Biochemist: The target is a thermonuclease family protein from Georhizobium profundi, and the binder is an antibody Fv, a VH paired with a VL.
Target sequence: MITMLMTLPDCTGPNRAERGLTCLVDGDTGWESGRNWRYEGIDAPEISRPECEREKVLGHMATDRLRELMAGGYEIEWLDRSGRYGRELATIRLADGRDAGEVLIADGLAQRWPNEGNIWCGR
Starting VH and VL sequences: VH: QVQLQQPGAELVKPGASVKLSCKASGYTFDNYFMHWVKQRPGHGLEWIGEILAKYGFVNYNEKIQKKATLTADKSSSTAFMQLSSLTSEDSAVYYCARADGALILDVWGAGTTVTVSS VL: DILLTQSPAILSVSPGERVSFSCRASQSAGSPVHWYQQRTNGSPRLLIKYSILLESGIPSRFSGSGSGTDFTLSINSVESEDIANYYCQQSYSLPFTFGSGTKLEIK

The two are predicted to dock like this:
Amino acid sequence: MITMLMTLPDCTGPNRAERGLTCLVDGDTGWESGRNWRYEGIDAPEISRPECEREKVLGHMATDRLRELMAGGYEIEWLDRSGRYGRELATIRLADGRDAGEVLIADGLAQRWPNEGNIWCGR
Amino acid sequence: QVQLQQPGAELVKPGASVKLSCKASGYTFDNYFMHWVKQRPGHGLEWIGEILAKYGFVNYNEKIQKKATLTADKSSSTAFMQLSSLTSEDSAVYYCARADGALILDVWGAGTTVTVSS
Amino acid sequence: DILLTQSPAILSVSPGERVSFSCRASQSAGSPVHWYQQRTNGSPRLLIKYSILLESGIPSRFSGSGSGTDFTLSINSVESEDIANYYCQQSYSLPFTFGSGTKLEIK
């Protein structure tokens, strides 16, 4: 049910499934005990291929905020669907009952999916 | 708890520069955007730009003439805005404001009144 | 730029009346439109975030509504401490922009 209360590291290195990693990739993607999740219904700023430097910075902020939220206790709610690259669609319930994705949206660190453009870069 | 301290007033001559300070306390300074906003009587509030010290990131309002240079000193938790080549149009109150996340200015300083007079 | 037009420039009401402040965007500003109160000689104070969410510590007589291009701040029973200027601000598109403001006066 509840994952051990500790700050999640950034994901590093290959073979994450085999290594059983629990870590964050960015504000909408991570790993839970070797399972690669993609947050359903939200879109966080891109870190790897941002359209501008502001987007990359906001992507790091979104990841840090998600890490902070999850440190208080969380549960991954797995959906019965996978994305194309084998990422499992999921949502994250915080110990206080909030949906982590909704908190990120309210903080301006994610958008609802589908989005209507790149607000991070000011278009 | 969260506070932004700004000096109350600066009197400067036309053509000079001034460096305005904004000292933060009660939170982790490096992790939040700091914004700067200009307020002139009769002209409302104008967004100048933002700085995030953790990543050395600065972004300016590209729709107005550049007058400001934003910097930060992590060790003193202080953001700075230098205004250059001052004219009477630069006489205003200048606020610093912390962003909560990316979009919301939740804590404001008291503002520094800059008066440019010969 | 997204231009925010606030109307009227001045609202003059009696204590206890309901008042509404209008903010109209020149193009869609989505939901990240925020409202600030600024008393004479004071700095802006955040009241409403994301068009509808009341900021912690703000009296419940304040509320917000709207999305897209039309936004409203309301005070359901005006008190004397509410004498101030009120500004909307969008953070949907860069540069961030503020409305021209509406001054609330009490008769």
Every structure and every binding outcome discussed here is computed from modelled complexes of the two partners; none is a measurement.

Biochemist: The starting design is the first reference. Round one is VL S51A, in CDR-L2, numbering straight along each chain. What does losing that hydroxyl do?

Structural biologist: Predicted affinity is essentially unchanged, so the reference stays as it is. Ser51 of the VL has no steady contact with the target, and neither does Ala51. The likely reason is simply that this side chain does no work at the interface, so trimming it costs nothing and gains nothing.

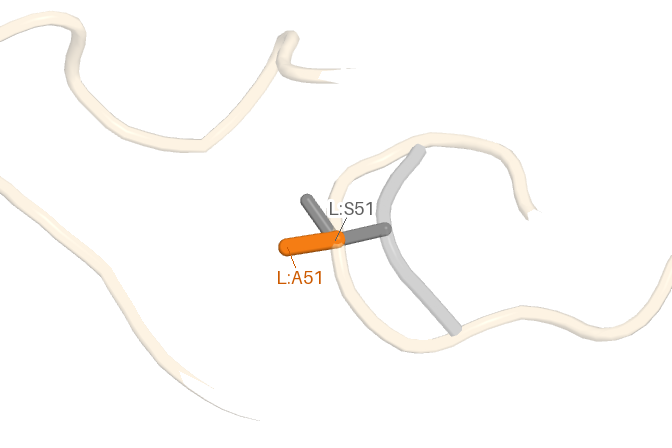
VL S51A in close-up, with the old side chain in gray and the new one in orange; target residues would be blue, but none is close enough to be drawn. Throughout, dashed lines are the polar contacts of just the one model drawn; a bond that most other predictions lack is treated as absent in the text.

Biochemist: The next round is VH F57W, in CDR-H2. One aromatic ring replaces another, but tryptophan is larger. How does it fare against the reference?

Structural biologist: It is a far poorer predicted binder, and the reference is kept. In the reference, Phe57 of the VH lies against the target's Glu53, Arg54 and Val57, all on a helix. With Trp57 the model no longer settles on a reliable placement, so there are no new contacts to read. My inference is that the space that holds phenylalanine is too tight for the bulkier indole. Staying aromatic is evidently not enough here.

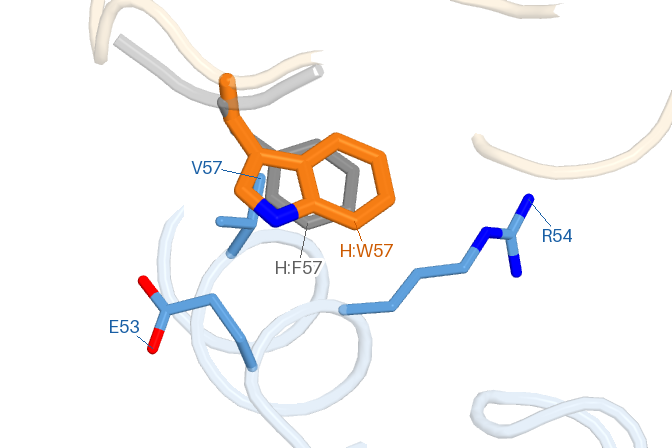
VH F57W in close-up, with the target's Glu53, Arg54 and Val57.

Biochemist: Now VL L94I, in CDR-L3. The side chain stays greasy and the same size, but branches differently. Does the model notice?

Structural biologist: Hardly: the variant and the reference are about equally likely to bind, by the model, and the reference does not change. Leu94 of the VL touches the target's Arg54 and Gly122, and Ile94 touches the same two residues. The result fits a site that asks for a modest hydrophobic side chain without being particular about its branching.

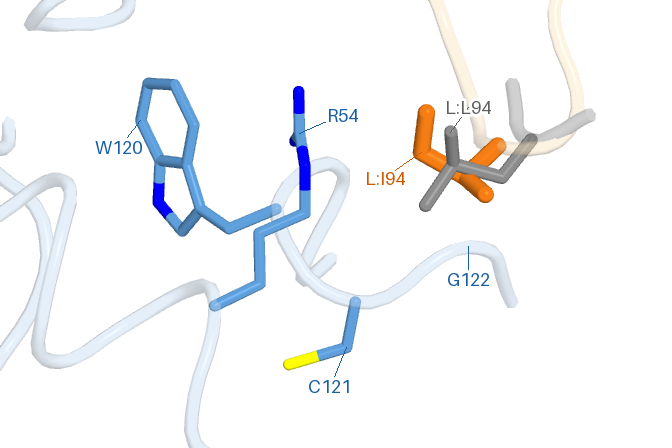
VL L94I in close-up, with the target's Arg54, Trp120, Cys121 and Gly122.

Biochemist: The following round changes two CDR-H2 residues together: VH E50P + F57I. The first replaces an acid with proline, the second an aromatic ring with a smaller aliphatic chain. What is the outcome?

Structural biologist: The pair is predicted to weaken binding severely, so the reference remains. Before the change, Glu50 of the VH forms a salt bridge with the target's Arg54, while Phe57 covers Glu53, Arg54 and Val57. Afterwards the model finds no dependable position for either new residue. Proline cannot carry the charge that pairs with Arg54, which probably contributes. Still, the two substitutions arrive together, so the damage cannot be divided between them.

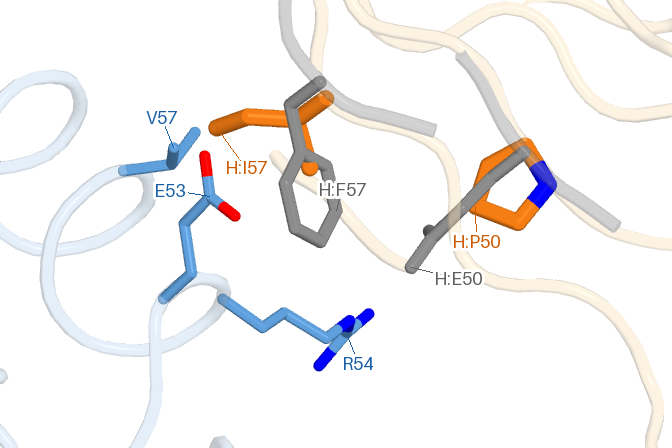
VH E50P + F57I in close-up, laid onto the earlier design's pose, with the target's Glu53, Arg54 and Val57.

Biochemist: Next is VL F96W, at the far end of CDR-L3. Again phenylalanine gives way to tryptophan. Does it behave as it did at VH position 57?

Structural biologist: No, this one is expected to be a stronger binder, and it becomes the new reference. The direct contacts do not explain why: Phe96 of the VL only grazes the target's Arg54, and so does Trp96. The differences appear in neighbouring residues. Ala102 of the VH now meets the target's Trp120, Leu103 of the VH reaches Ile119, and Tyr92 of the VL rests against Glu116. One possibility is that the larger ring helps support the loops around it, an indirect effect that the contacts suggest but cannot prove.

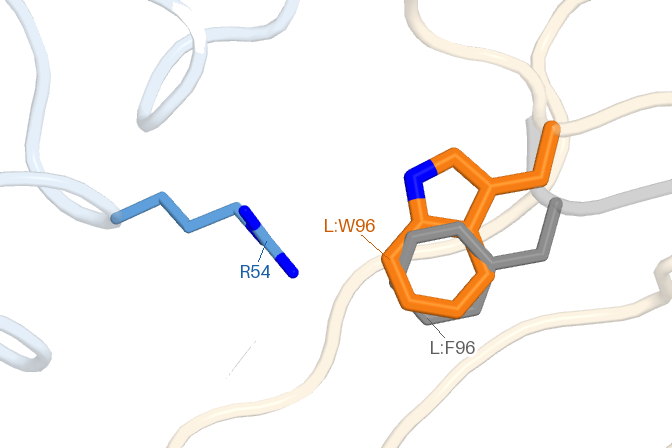
VL F96W in close-up, with the target's Arg54.

Biochemist: With Trp96 carried forward, the substitution is VH F33L, in CDR-H1. It swaps an aromatic ring for a smaller aliphatic side chain in the middle of the interface. What happens to predicted affinity?

Structural biologist: Predicted affinity is higher, and Leu33 joins Trp96 in the reference. The contact list would not have told you so. Phe33 of the VH touches the target's Val57, Leu58 and Met61, whereas Leu33 keeps only Met61. Perhaps the smaller side chain relieves some crowding against the helix, but that is a guess, since the listed contacts shrink rather than grow.

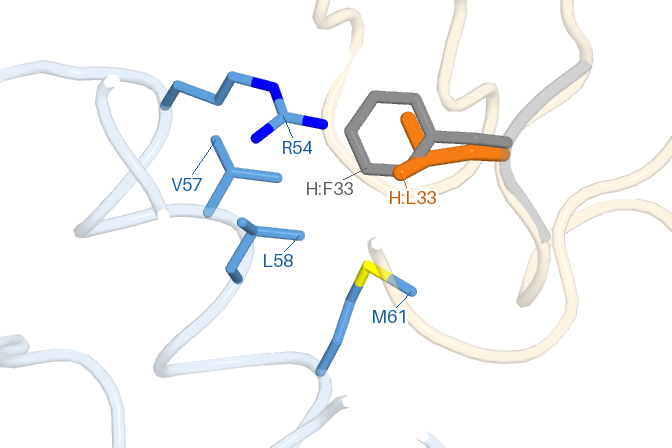
VH F33L in close-up, with the target's Arg54, Val57, Leu58 and Met61.

Biochemist: Back to CDR-L3 for VL S93Q, which lengthens a small polar side chain but leaves it uncharged. Is there an effect?

Structural biologist: None worth acting on; predicted binding is level with the reference, which is retained. Ser93 of the VL uses its side chain to hydrogen-bond to the backbone of the target's Gly122. Gln93 loses that bond but lies against the same glycine. The new contact may roughly make up for the lost one.

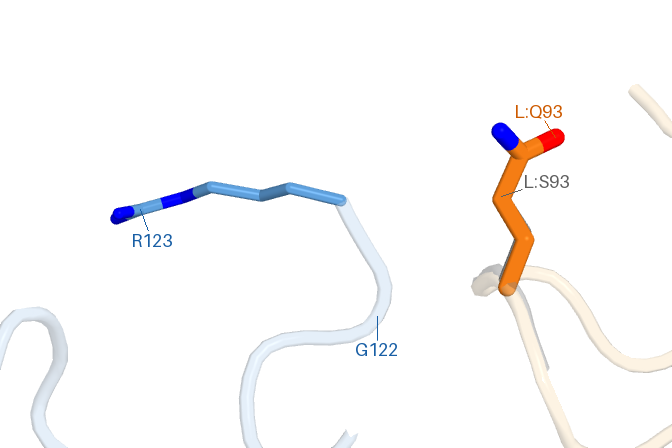
VL S93Q in close-up, with the target's Gly122 and Arg123.

Biochemist: The next round is VH D100N, in CDR-H3. The reference has an aspartate there, close to an aspartate on the target. What does removing the charge do?

Structural biologist: Very little, since the model rates the two designs about equally, and Asp100 stays in the reference. Asp100 of the VH sits near the target's Asp107, two like charges that should repel each other. Asn100 removes that repulsion but only brushes Asp107, with no firm new contact. Ending an unfavourable pairing seems not to be enough by itself to shift the prediction.

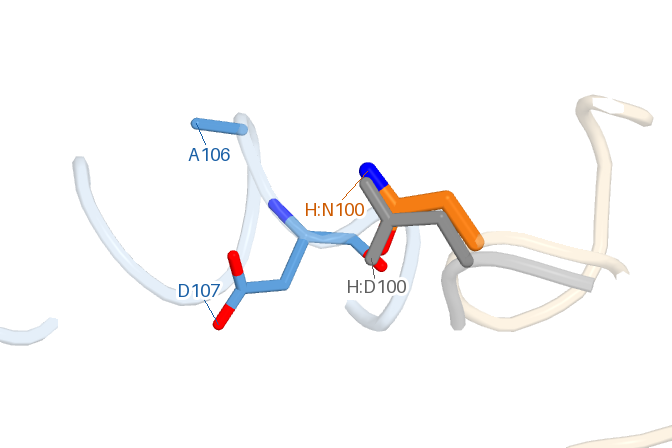
VH D100N in close-up, with the target's Ala106 and Asp107.

Biochemist: The same position returns in a pair, VH D100H + VL P32Y. The first puts histidine in CDR-H3; the second puts tyrosine in CDR-L1 where proline was. How does the combination do?

Structural biologist: The pair is a better predicted binder, and both substitutions enter the reference. His100 of the VH hydrogen-bonds to the target's Asp107 and lies against it, where Asp100 had only a like charge nearby. In the VL, Pro32 scarcely meets Glu116, while Tyr32 hydrogen-bonds to Gln111 and covers Glu116 and Ile119. Nearby, Tyr50 of the VL gains contact with Ala106, although two backbone hydrogen bonds are lost, from Ala102 of the VH to Arg54 and from Ser31 of the VL to Glu116. Both new side chains make plausible polar contacts that the old ones lacked, but nothing here separates their contributions.

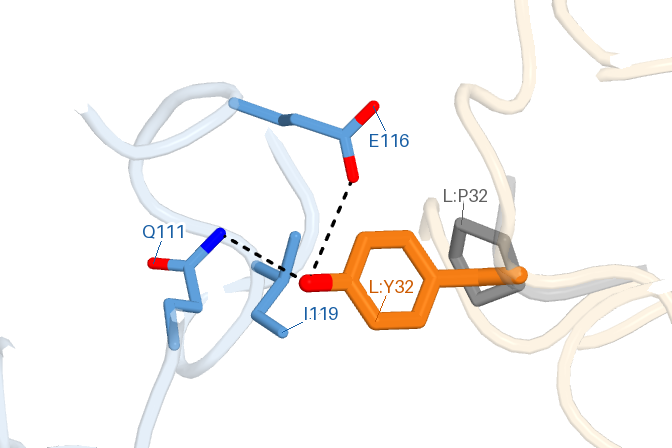
VL P32Y, from the round VH D100H + VL P32Y, in close-up with the target's Gln111, Glu116 and Ile119.

Biochemist: Beside the new tyrosine, the next substitution is VL S31G, which removes a side chain from CDR-L1 altogether. Does that matter?

Structural biologist: Not noticeably: predicted affinity holds steady, and Ser31 remains in the reference. The side chain of Ser31 in the VL hydrogen-bonds to the target's Glu116. Gly31 has no side chain to offer, yet its backbone makes a hydrogen bond to the same glutamate. That substitute bond probably explains the small effect.

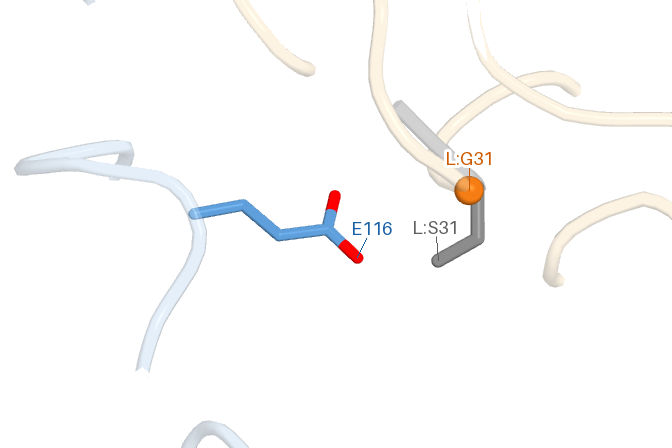
VL S31G in close-up, with the target's Glu116.

Biochemist: VL position 94 comes up again, now as L94E. The target's Arg54 is close by, so an acid might find a partner. Does it?

Structural biologist: It is less likely to bind, by the model, so Leu94 is kept. Glu94 of the VL retains the backbone-to-backbone hydrogen bond with the target's Gly122, but its side chain loses the contacts with Arg54 and Gly122, and no salt bridge to Arg54 appears. In the VH, Ala102 also loses Leu58 and Trp120, and Leu103 loses Gly108. Two new hydrogen bonds from the VL, to Glu116 and to the backbone of Ile105, do not rescue the prediction. Isoleucine was tolerated here, so the likely problem is replacing a greasy side chain with a charged one.

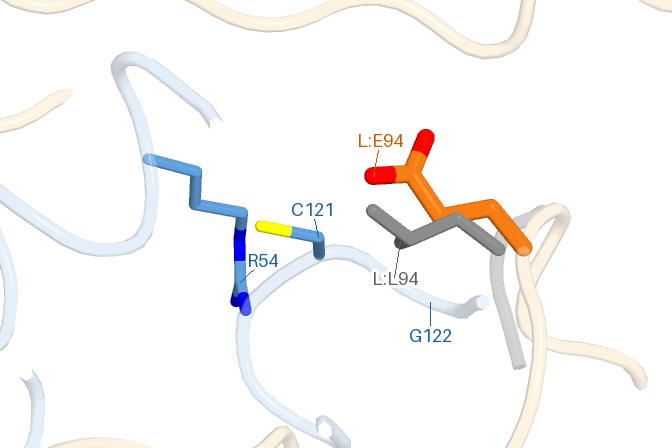
VL L94E in close-up, with the target's Arg54, Cys121 and Gly122.

Biochemist: On to VH N31T in CDR-H1, one small polar residue for another. Any change?

Structural biologist: The two come out about even, and the reference is unaltered. Asn31 of the VH just reaches the target's Met61, and Thr31 does no more. With so little contact on either side of the swap, a flat result is what one would expect.

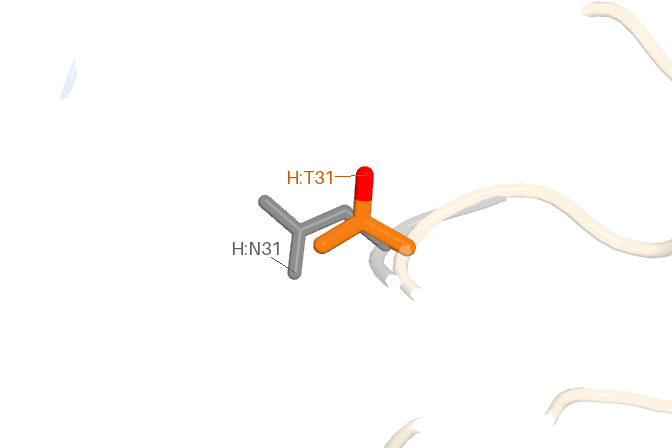
VH N31T in close-up; no target residue is close enough to be drawn.

Biochemist: The next round joins the two chains again: VH G101S + VL S93R. One adds a hydroxyl in CDR-H3; the other adds a long, positively charged side chain in CDR-L3. What does the model make of them?

Structural biologist: Together they are predicted to weaken binding, and neither is adopted. Ser101 of the VH does gain something, a hydrogen bond to the backbone of the target's Asp107. Its neighbour His100, however, loses both its hydrogen bond and its packing with that same aspartate. In the VL, Arg93 lies against Gly122 but gives up the hydrogen bond that Ser93 makes there. Gln93 gave up the same bond without penalty, so that loss alone is an unlikely culprit. Displacing His100 may be the greater cost, though the pair leaves this unresolved.

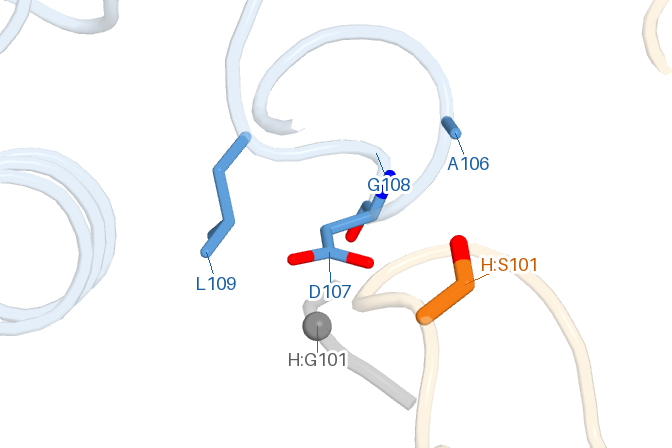
VH G101S, from the round VH G101S + VL S93R, in close-up with the target's Ala106, Asp107, Gly108 and Leu109.

Biochemist: Now VL Y92K in CDR-L3. An aromatic ring becomes a flexible, positively charged chain next to the target's Glu116. Which way does it go?

Structural biologist: Neither way; binding is predicted to be about as strong as before, and Tyr92 stays. Tyr92 of the VL hydrogen-bonds to the backbone of Glu116 and lies against Glu116 and Ile119. Lys92 reproduces every one of those contacts, which would account for the even result.

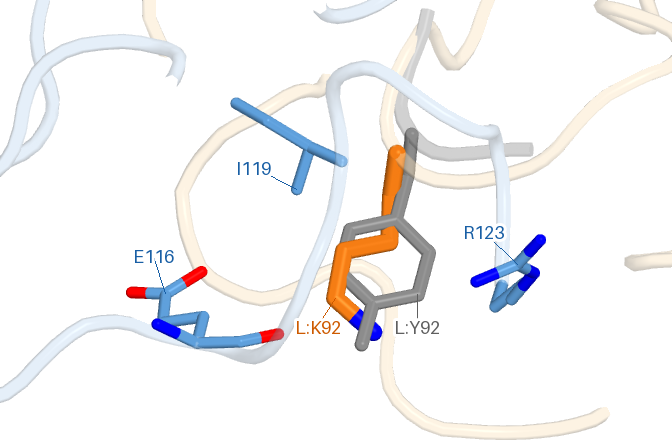
VL Y92K in close-up, with the target's Glu116, Ile119 and Arg123.

Biochemist: Then both light-chain tyrosines change to arginine at once, VL Y32R + Y92R. Does more positive charge around Glu116 help?

Structural biologist: The double variant is expected to be a weaker binder, so both tyrosines are retained. Arg32 of the VL does form a salt bridge with the target's Glu116, but the hydrogen bond from Tyr32 to Gln111 is gone. Arg92 keeps the contacts of Tyr92 and adds a hydrogen bond to the backbone of Arg123. Meanwhile Ala102 of the VH loses Trp120, and Leu103 loses Ile119. Crowding positive charges together, with the target's own Arg123 nearby, may offset the new salt bridge. Lysine at 92 was harmless alone, so positive charge there is not a problem in itself.

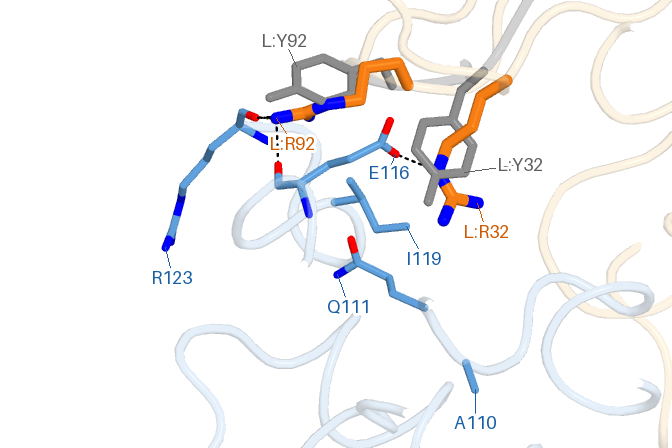
VL Y32R + Y92R in close-up, with the target's Ala110, Gln111, Glu116, Ile119 and Arg123.

Biochemist: That was the last round. Which design stands as the best?

Structural biologist: The reference carrying VH F33L + D100H and VL P32Y + F96W. It is a far better predicted binder than the starting design.
Final VH and VL sequences: VH: QVQLQQPGAELVKPGASVKLSCKASGYTFDNYLMHWVKQRPGHGLEWIGEILAKYGFVNYNEKIQKKATLTADKSSSTAFMQLSSLTSEDSAVYYCARAHGALILDVWGAGTTVTVSS VL: DILLTQSPAILSVSPGERVSFSCRASQSAGSYVHWYQQRTNGSPRLLIKYSILLESGIPSRFSGSGSGTDFTLSINSVESEDIANYYCQQSYSLPWTFGSGTKLEIK

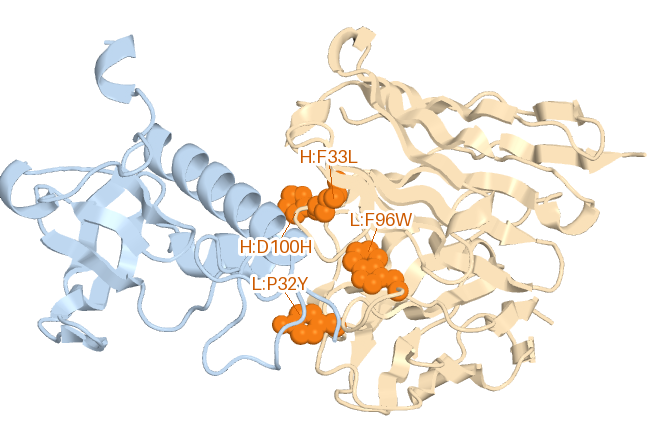
The whole final complex, with the target in pale blue, the binder in pale orange, and the side chains that differ from the start shown as orange spheres.

Biochemist: So what does this target want from a binder?

Structural biologist: On the VH side, the predictions favor phenylalanine at 57, against Glu53, Arg54 and Val57; tryptophan there did badly, and isoleucine failed in company with E50P. They also favor keeping Glu50, whose acid pairs with Arg54, though its loss was never tested alone. Position 33 prefers leucine to phenylalanine, facing Met61. At 100, histidine engages Asp107 and came in with a gain shared with Tyr32, while simply neutralising the aspartate did nothing.

On the VL side, the predictions favor tyrosine at 32, near Gln111, Glu116 and Ile119, with the same shared credit. Position 94 wants a modest hydrophobic residue, leucine or isoleucine, and not glutamate. Tryptophan at 96 helps, probably indirectly. Position 92 accepts tyrosine or lysine, provided the contacts with Glu116 and Ile119 survive.

Biochemist: And what should a designer avoid?

Structural biologist: The predictions advise against extra bulk at VH 57, an acid at VL 94, and arginine at VL 32 and 92 together. They also caution against pairing VH G101S with VL S93R, though which one does the harm is unknown. VH 31 and VL 31, 51 and 93 tolerated the single changes tried, so those positions offer freedom more than predicted affinity. The broader lesson is that a new hydrogen bond or salt bridge is not enough if neighbouring contacts are lost to make it.